# Editing a minibinder against a carbohydrate-binding module

The starting design was a 77-residue helical minibinder set against the strands and loops of its target, a glycosyl hydrolase family 98 putative carbohydrate-binding module domain-containing protein from Micrococcaceae.

Target: MSEFFQPGDYWAENRYDVADENSISGISREIRDCGSGYGGPARLELRLANNFDKLSFKAGQANQSESSRDTLVVRVVGNGNQIDIQRIPFNKVQGFDLEVADVNALEVEFYLDDEVTECGNSGTSTAVIWDVELQ

Starting design: SREEEGLARLAELLPEVIRKRPGSVRKILAANILHAAALDGDYAEVLRTLEEIERNPEEEWAEFRRDVRRAFDRAFQ

Predicted starting complex, target first:
Amino acid sequence: MSEFFQPGDYWAENRYDVADENSISGISREIRDCGSGYGGPARLELRLANNFDKLSFKAGQANQSESSRDTLVVRVVGNGNQIDIQRIPFNKVQGFDLEVADVNALEVEFYLDDEVTECGNSGTSTAVIWDVELQ
Amino acid sequence: SREEEGLARLAELLPEVIRKRPGSVRKILAANILHAAALDGDYAEVLRTLEEIERNPEEEWAEFRRDVRRAFDRAFQ
């Protein structure tokens, strides 16, 4: 599994339920901290090399997450600069539709919002990302 | 060299495989790993990643395996 993903992070592929959407084919990772701890936030890395104009995907927290009290932060970084950031409560599907025409290196970061949770205290949020398209 | 030329050509062909929407996030990430390896000139990593993609027996991966193999074969013909 991890051999297909960027270094340091561990992802599973399965079918997930997010909010009122069922049997979503996606990948997931258990998010346990607010990104300021050892190793920084969980991330996915894509090397776009200026070959694509648009990135779209959806993200949310699996209904089967250990915690339903957390807000999931998804932060998109292109060439080291923030392109977008969204705070996703438990019962929400968040769509992203981003312009990436000048992006060589893309990162998608996942962590818990520290204004909503005591990081490390409430169990894990299972972050899910799906319907990733590059055009 | 022949390897360098093939890797450069592979790097040119793989974005089109990615745009075909291979049907799952893992396929896109696998294709991106292969693309990055080709851009870095890492032939060993290209071969390892290609083998790993081709070993996936799932029927749902069949078209993706064919598209990736075709890109590789065209790059190194």

All structures and binding effects described here came from computation rather than measurement.

Binder helix 1 rested on target N51, F52 and L134. Helix 2 made most of the contacts, covering hydrophobic residues such as target F5, L46 and V132 and forming salt bridges with target E13 and R47. Helix 3 touched target F4.

Each design below was made from the incumbent, the best so far, and compared with it. Edits, always in the binder, were carried forward only when a design replaced the incumbent.

## V25E, A30W and H35Q

Together, V25E, A30W and H35Q were predicted to destabilize the complex greatly, and no reliable pose emerged. In helix 2, V25 had packed against target I27, W130 and V132, A30 against target F4, and H35 had only grazed the surface. Added charge or bulk may have been responsible.

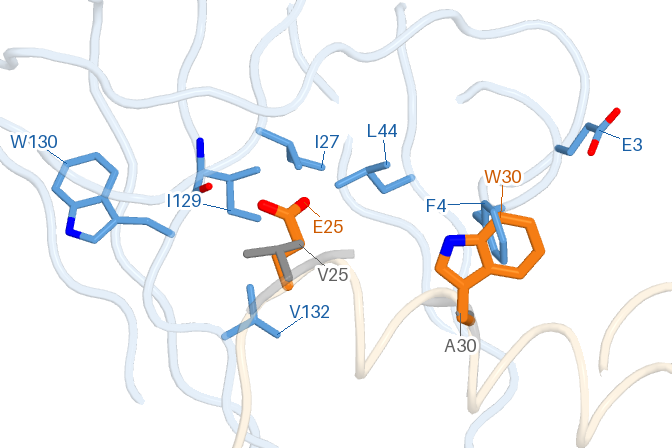
V25E and A30W laid onto the incumbent's pose near target F4, I27 and V132, with old side chains gray, new ones orange and target residues blue. Only one of the repeated predictions is pictured each time, with dashes for its possible hydrogen bonds; the discussion ignores those that don't recur across predictions.

## P15H, R21H and E52I

The design with P15H, R21H and E52I was expected to be a weaker binder. H15 hydrogen-bonded to target N51 but left target F52, H21 lost the salt bridge to target E133, and I52 stayed on target F4. Binder G23 gained a backbone hydrogen bond to target V132, but binder E58 came near the like-charged target E13.

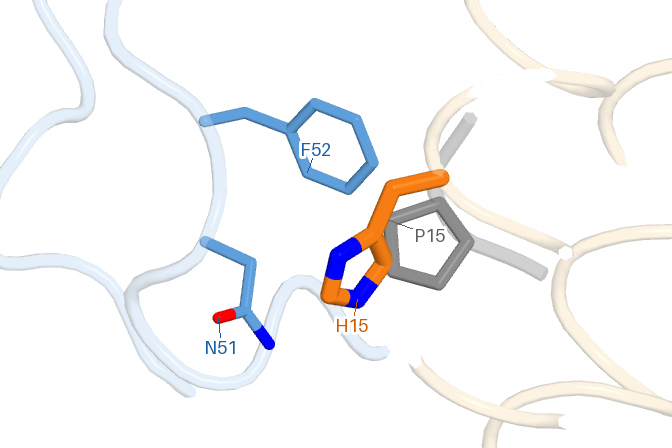
P15H beside target N51 and F52.

## R19Y

R19Y, in helix 1, was predicted to destabilize the complex severely. The arginine had hydrogen-bonded to the backbone of target N51 and packed on target F52. Tyrosine did neither, lying against target L134 and Q135 instead, and the bridge from binder R21 to target E133 also disappeared.

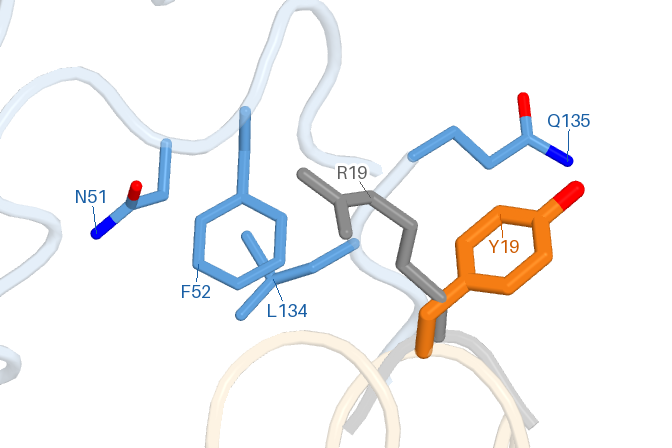
R19Y among target N51, F52, L134 and Q135.

## A36F

A36F was expected to make a much weaker binder. Both side chains packed on target R47 from helix 2, but with phenylalanine present, binder L39 lost its own contact there. The ring may have crowded its neighbor out.

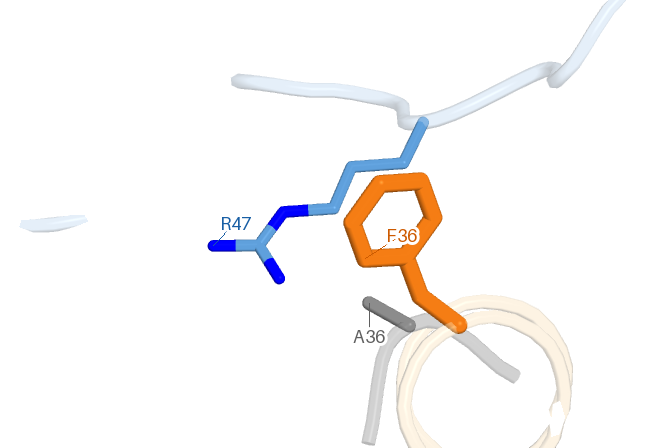
A36F next to target R47.

## R19Q

A large destabilization was predicted for R19Q. Glutamine touched target F52 and Q135, but the hydrogen bond to the target N51 backbone and binder R21's salt bridge were again missing. Polarity alone apparently could not replace arginine's reach and hydrogen-bonding geometry.

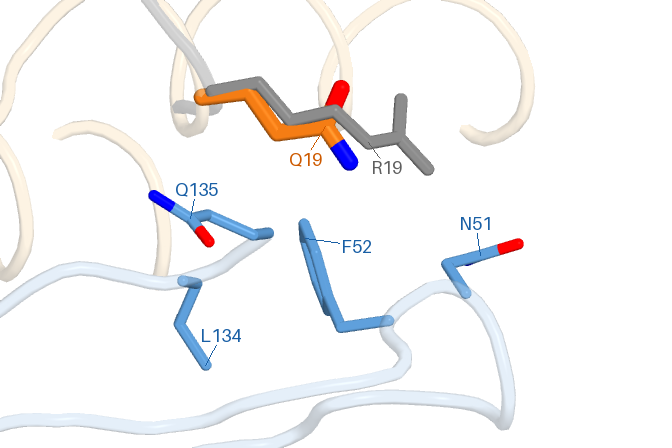
R19Q with target N51, F52, L134 and Q135.

## I18V, R19M and R26K

Combining I18V, R19M and R26K gave a design expected to bind more weakly. V18 still packed on target F52 and L134, and K26 kept the salt bridge to target E13 while trading target F5 for Q6. Methionine could not donate a hydrogen bond to target N51, a plausible but unisolated cause.

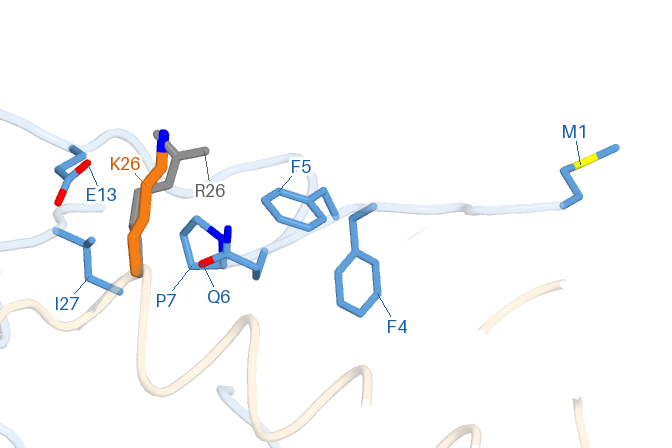
R26K near target F5, Q6 and E13.

## P15D

P15D was predicted to destabilize the complex sharply, leaving the binder's placement uncertain. Proline had packed on target N51 and F52 from helix 1. A carboxylate is costly to strip of water and probably suited that aromatic surface poorly.

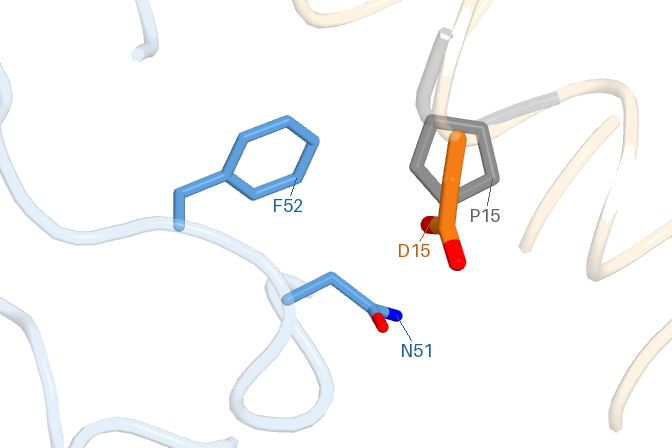
P15D overlaid on the incumbent's pose at target N51 and F52.

## I18L, R21T and I28T

With I18L, R21T and I28T, the design was expected to be a far weaker binder, and it had no dependable pose. The original residues had met target F52 and L134, E133, and V132, respectively. Shape, charge and polarity changed at once, so no single edit could be blamed.

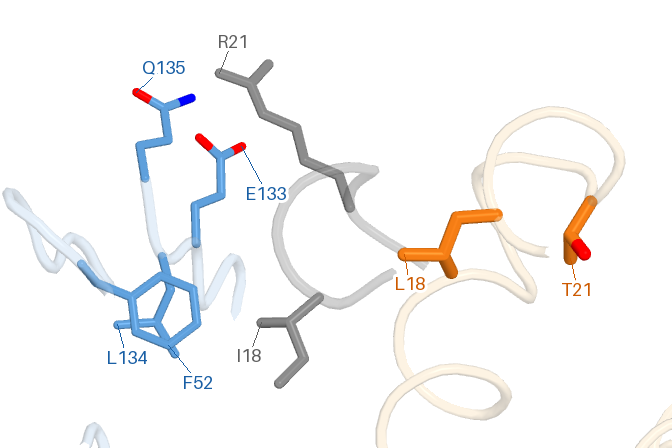
I18L and R21T placed on the incumbent's pose near target F52, E133 and L134.

## N32Y, H35S and L39F

The helix 2 edits N32Y, H35S and L39F were predicted to be strongly destabilizing. No trustworthy arrangement was found. N32 had hydrogen-bonded to the backbone of target R47, L39 had packed on that residue, and H35 had brushed it. Two new rings may have been too bulky there.

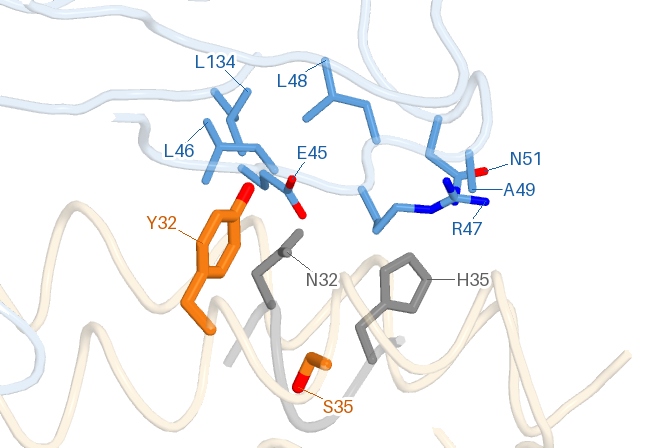
N32Y and H35S along target L46, R47, L48 and A49.

## I28Q

I28Q alone was expected to weaken binding greatly, and the model could not place the binder with confidence. Isoleucine had packed on target V132 from helix 2. A polar amide was probably a poor partner for that hydrophobic side chain.

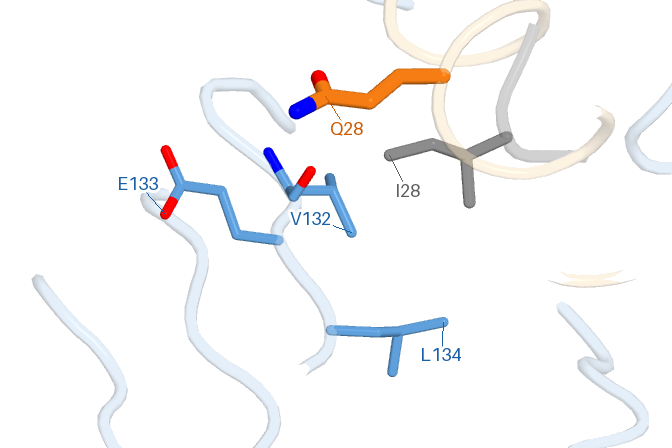
I28Q near target V132, E133 and L134.

## E52N

E52N, in helix 3, was predicted to stabilize the complex. Glutamate had packed on target F4, whereas asparagine packed on target F5, and binder L29 gained contact with target P7. A shorter, neutral side chain may have sat more comfortably beside these rings. This design became the incumbent.

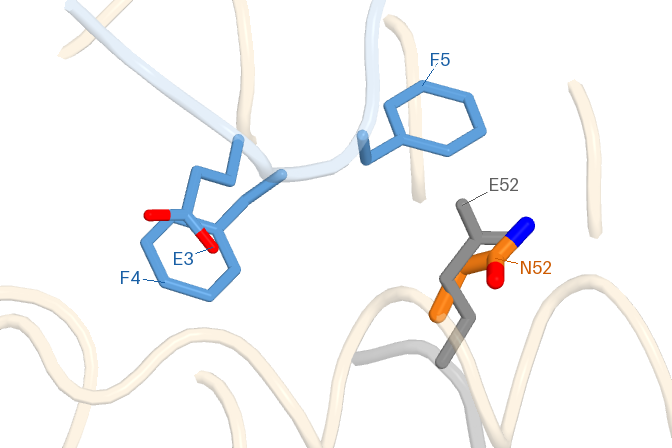
E52N beside target E3, F4 and F5.

## L39A

Trimming helix 2 with L39A was expected to yield a weaker binder. Alanine no longer reached target R47, whose long side chain offers a nonpolar surface for packing. Binder V25 and N52 also lost their contacts with target W130 and F5, respectively.

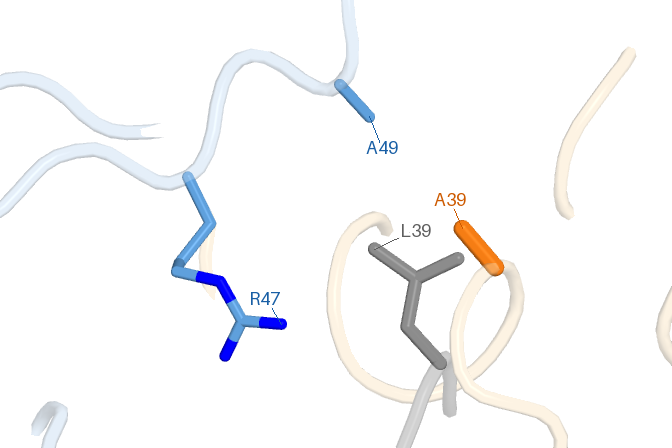
L39A opposite target R47 and A49.

## R21H

On its own, R21H was predicted to destabilize the complex considerably. In this incumbent, the loop residue R21 only brushed target V132, and histidine made no lasting contact. The pose shifted and binder N52 left target F5, suggesting that arginine helped position the binder.

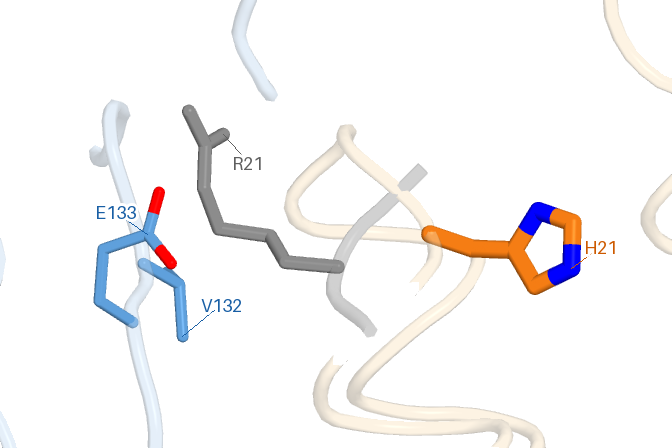
R21H near target V132 and E133.

## I18L, R19K and V25E

A much weaker binder was expected from I18L, R19K and V25E. L18 kept target F52 but lost L134, and K19, although still positive, missed the target N51 backbone. E25 added hydrogen bonds to the backbone of target D131 and V132, but put a charge against hydrophobic residues.

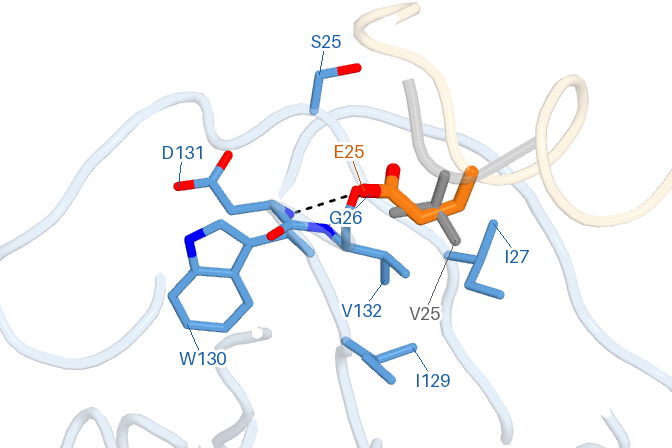
V25E among target I27, W130, D131 and V132.

## R21E

The charge reversal R21E was predicted to destabilize the complex heavily, with no credible pose remaining. Although arginine had made little direct contact, a glutamate in this loop may have been repelled by the nearby target E133.

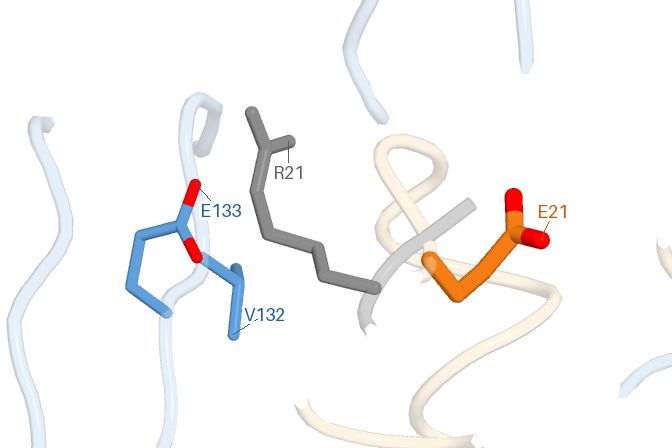
R21E close to target V132 and E133.

## P15A, R19I and I28V

P15A, R19I and I28V together were expected to make a far weaker binder. A15 and V28 kept their predecessors' partners with smaller side chains. I19 packed on target F52 and Q135 but, like every other replacement there, lacked the hydrogen bond to target N51.

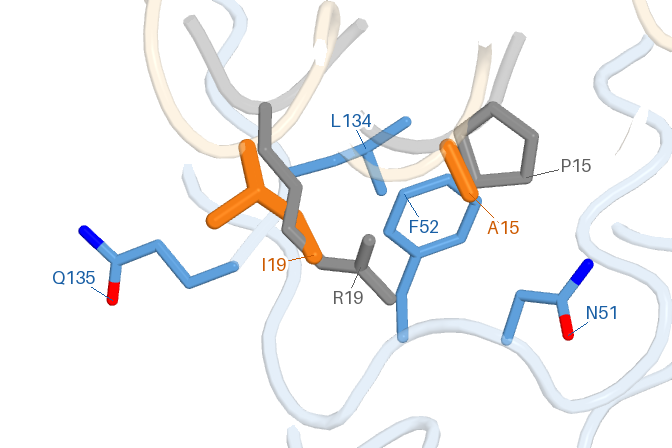
R19I and P15A around target N51, F52 and Q135.

## R26S, H35M and N56R

The design carrying R26S, H35M and N56R was expected to be a stronger binder. S26 hydrogen-bonded to target E13, while R56, in a loop, left target F4 and took over the salt bridge to E13. M35 gave up the hydrogen bond that H35 made to the target R47 backbone in the incumbent, and binder G23 gained a backbone bond to target V132.

Giving target E13 two polar partners may have helped, though no edit was tested alone. All three were carried into the new incumbent.

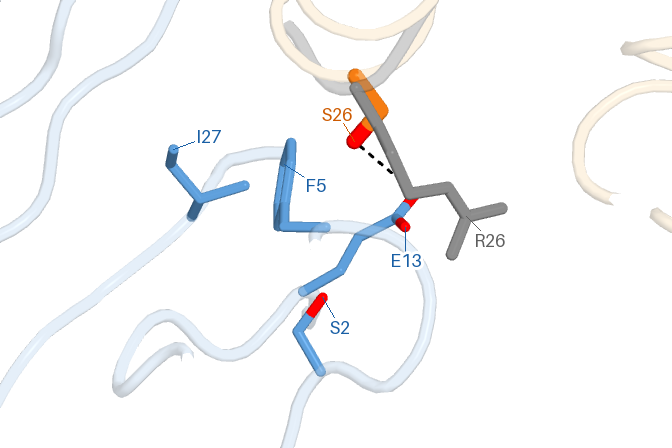
R26S near target F5, E13 and I27.

## R48K

R48K, in helix 3, was predicted to destabilize the complex markedly, and the pose became unreliable. The arginine had no persistent contact with the target, so the interface did not explain this result.

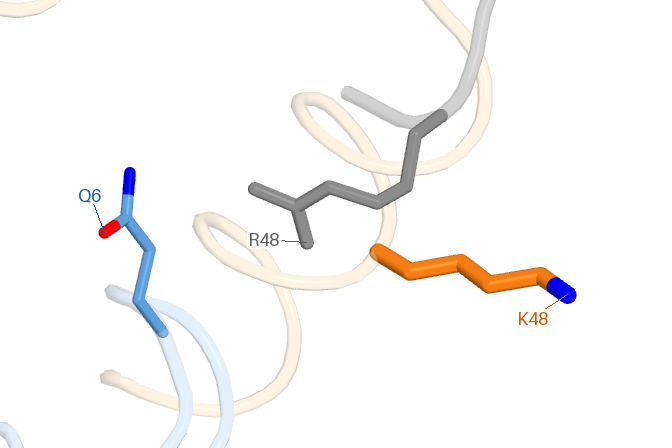
R48K superimposed on the incumbent's pose near target Q6.

## P15Y, N52L and R56N

For P15Y, N52L and R56N, the expectation was a much weaker binder. Y15 hydrogen-bonded to the target N51 backbone, L52 packed on target F4 and F5 and bonded to the F5 backbone, and binder R21 regained its bridge to target E133. However, N56 gave up the salt bridge to target E13, and binder R19 lost its bond to target N51. Those losses may have outweighed the gains.

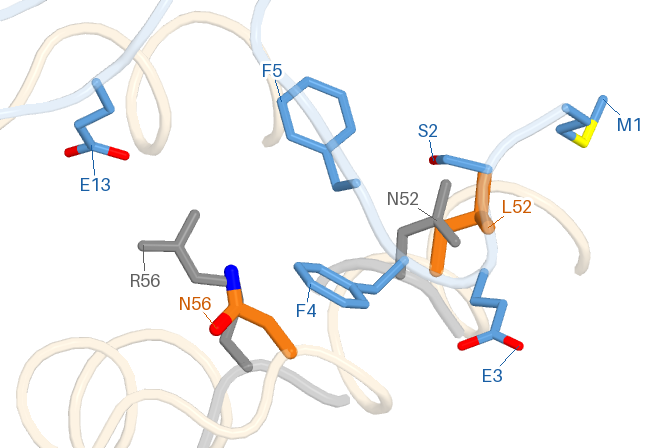
N52L and R56N near target F4, F5 and E13.

## The final design

The best design carried R26S, H35M, E52N and N56R. It had a confidently modelled interface and was expected to be a far stronger binder than the start.

Final design: SREEEGLARLAELLPEVIRKRPGSVSKILAANILMAAALDGDYAEVLRTLENIERRPEEEWAEFRRDVRRAFDRAFQ

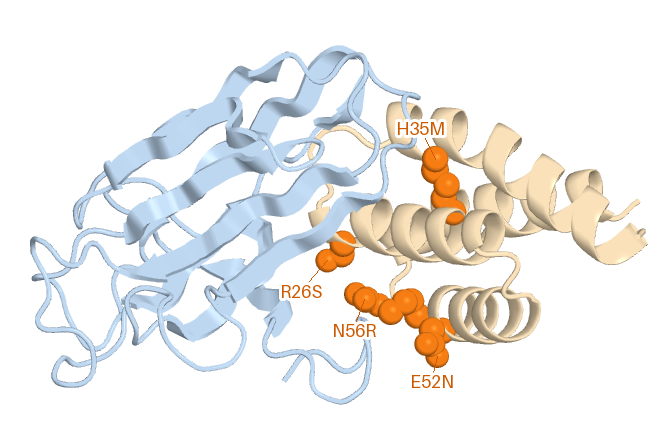
The final complex, with the target pale blue, the binder pale orange and side chains that differ from the start as orange spheres.

## What this target wants

The predictions favored compact nonpolar packing: binder P15 and I18 on target F52, V25 and I28 on target V132, and L29 on target F5, L44 and L46. Target R47 was best served by a small residue at binder position 36 and leucine at 39, alongside the hydrogen bond from N32 and salt bridge from D40, neither of which was tested alone.

Among polar contacts, the predictions favored binder R19 reaching the target N51 backbone, S26 and R56 together at target E13, and neutral asparagine over glutamate at binder position 52. They also favored keeping binder R21 and R48, despite their scant contact with the target.

The changes to avoid, by the same predictions, were an acid at binder position 15 or 21, a polar side chain at 28, a bulky ring at 36 and any tested replacement of R19.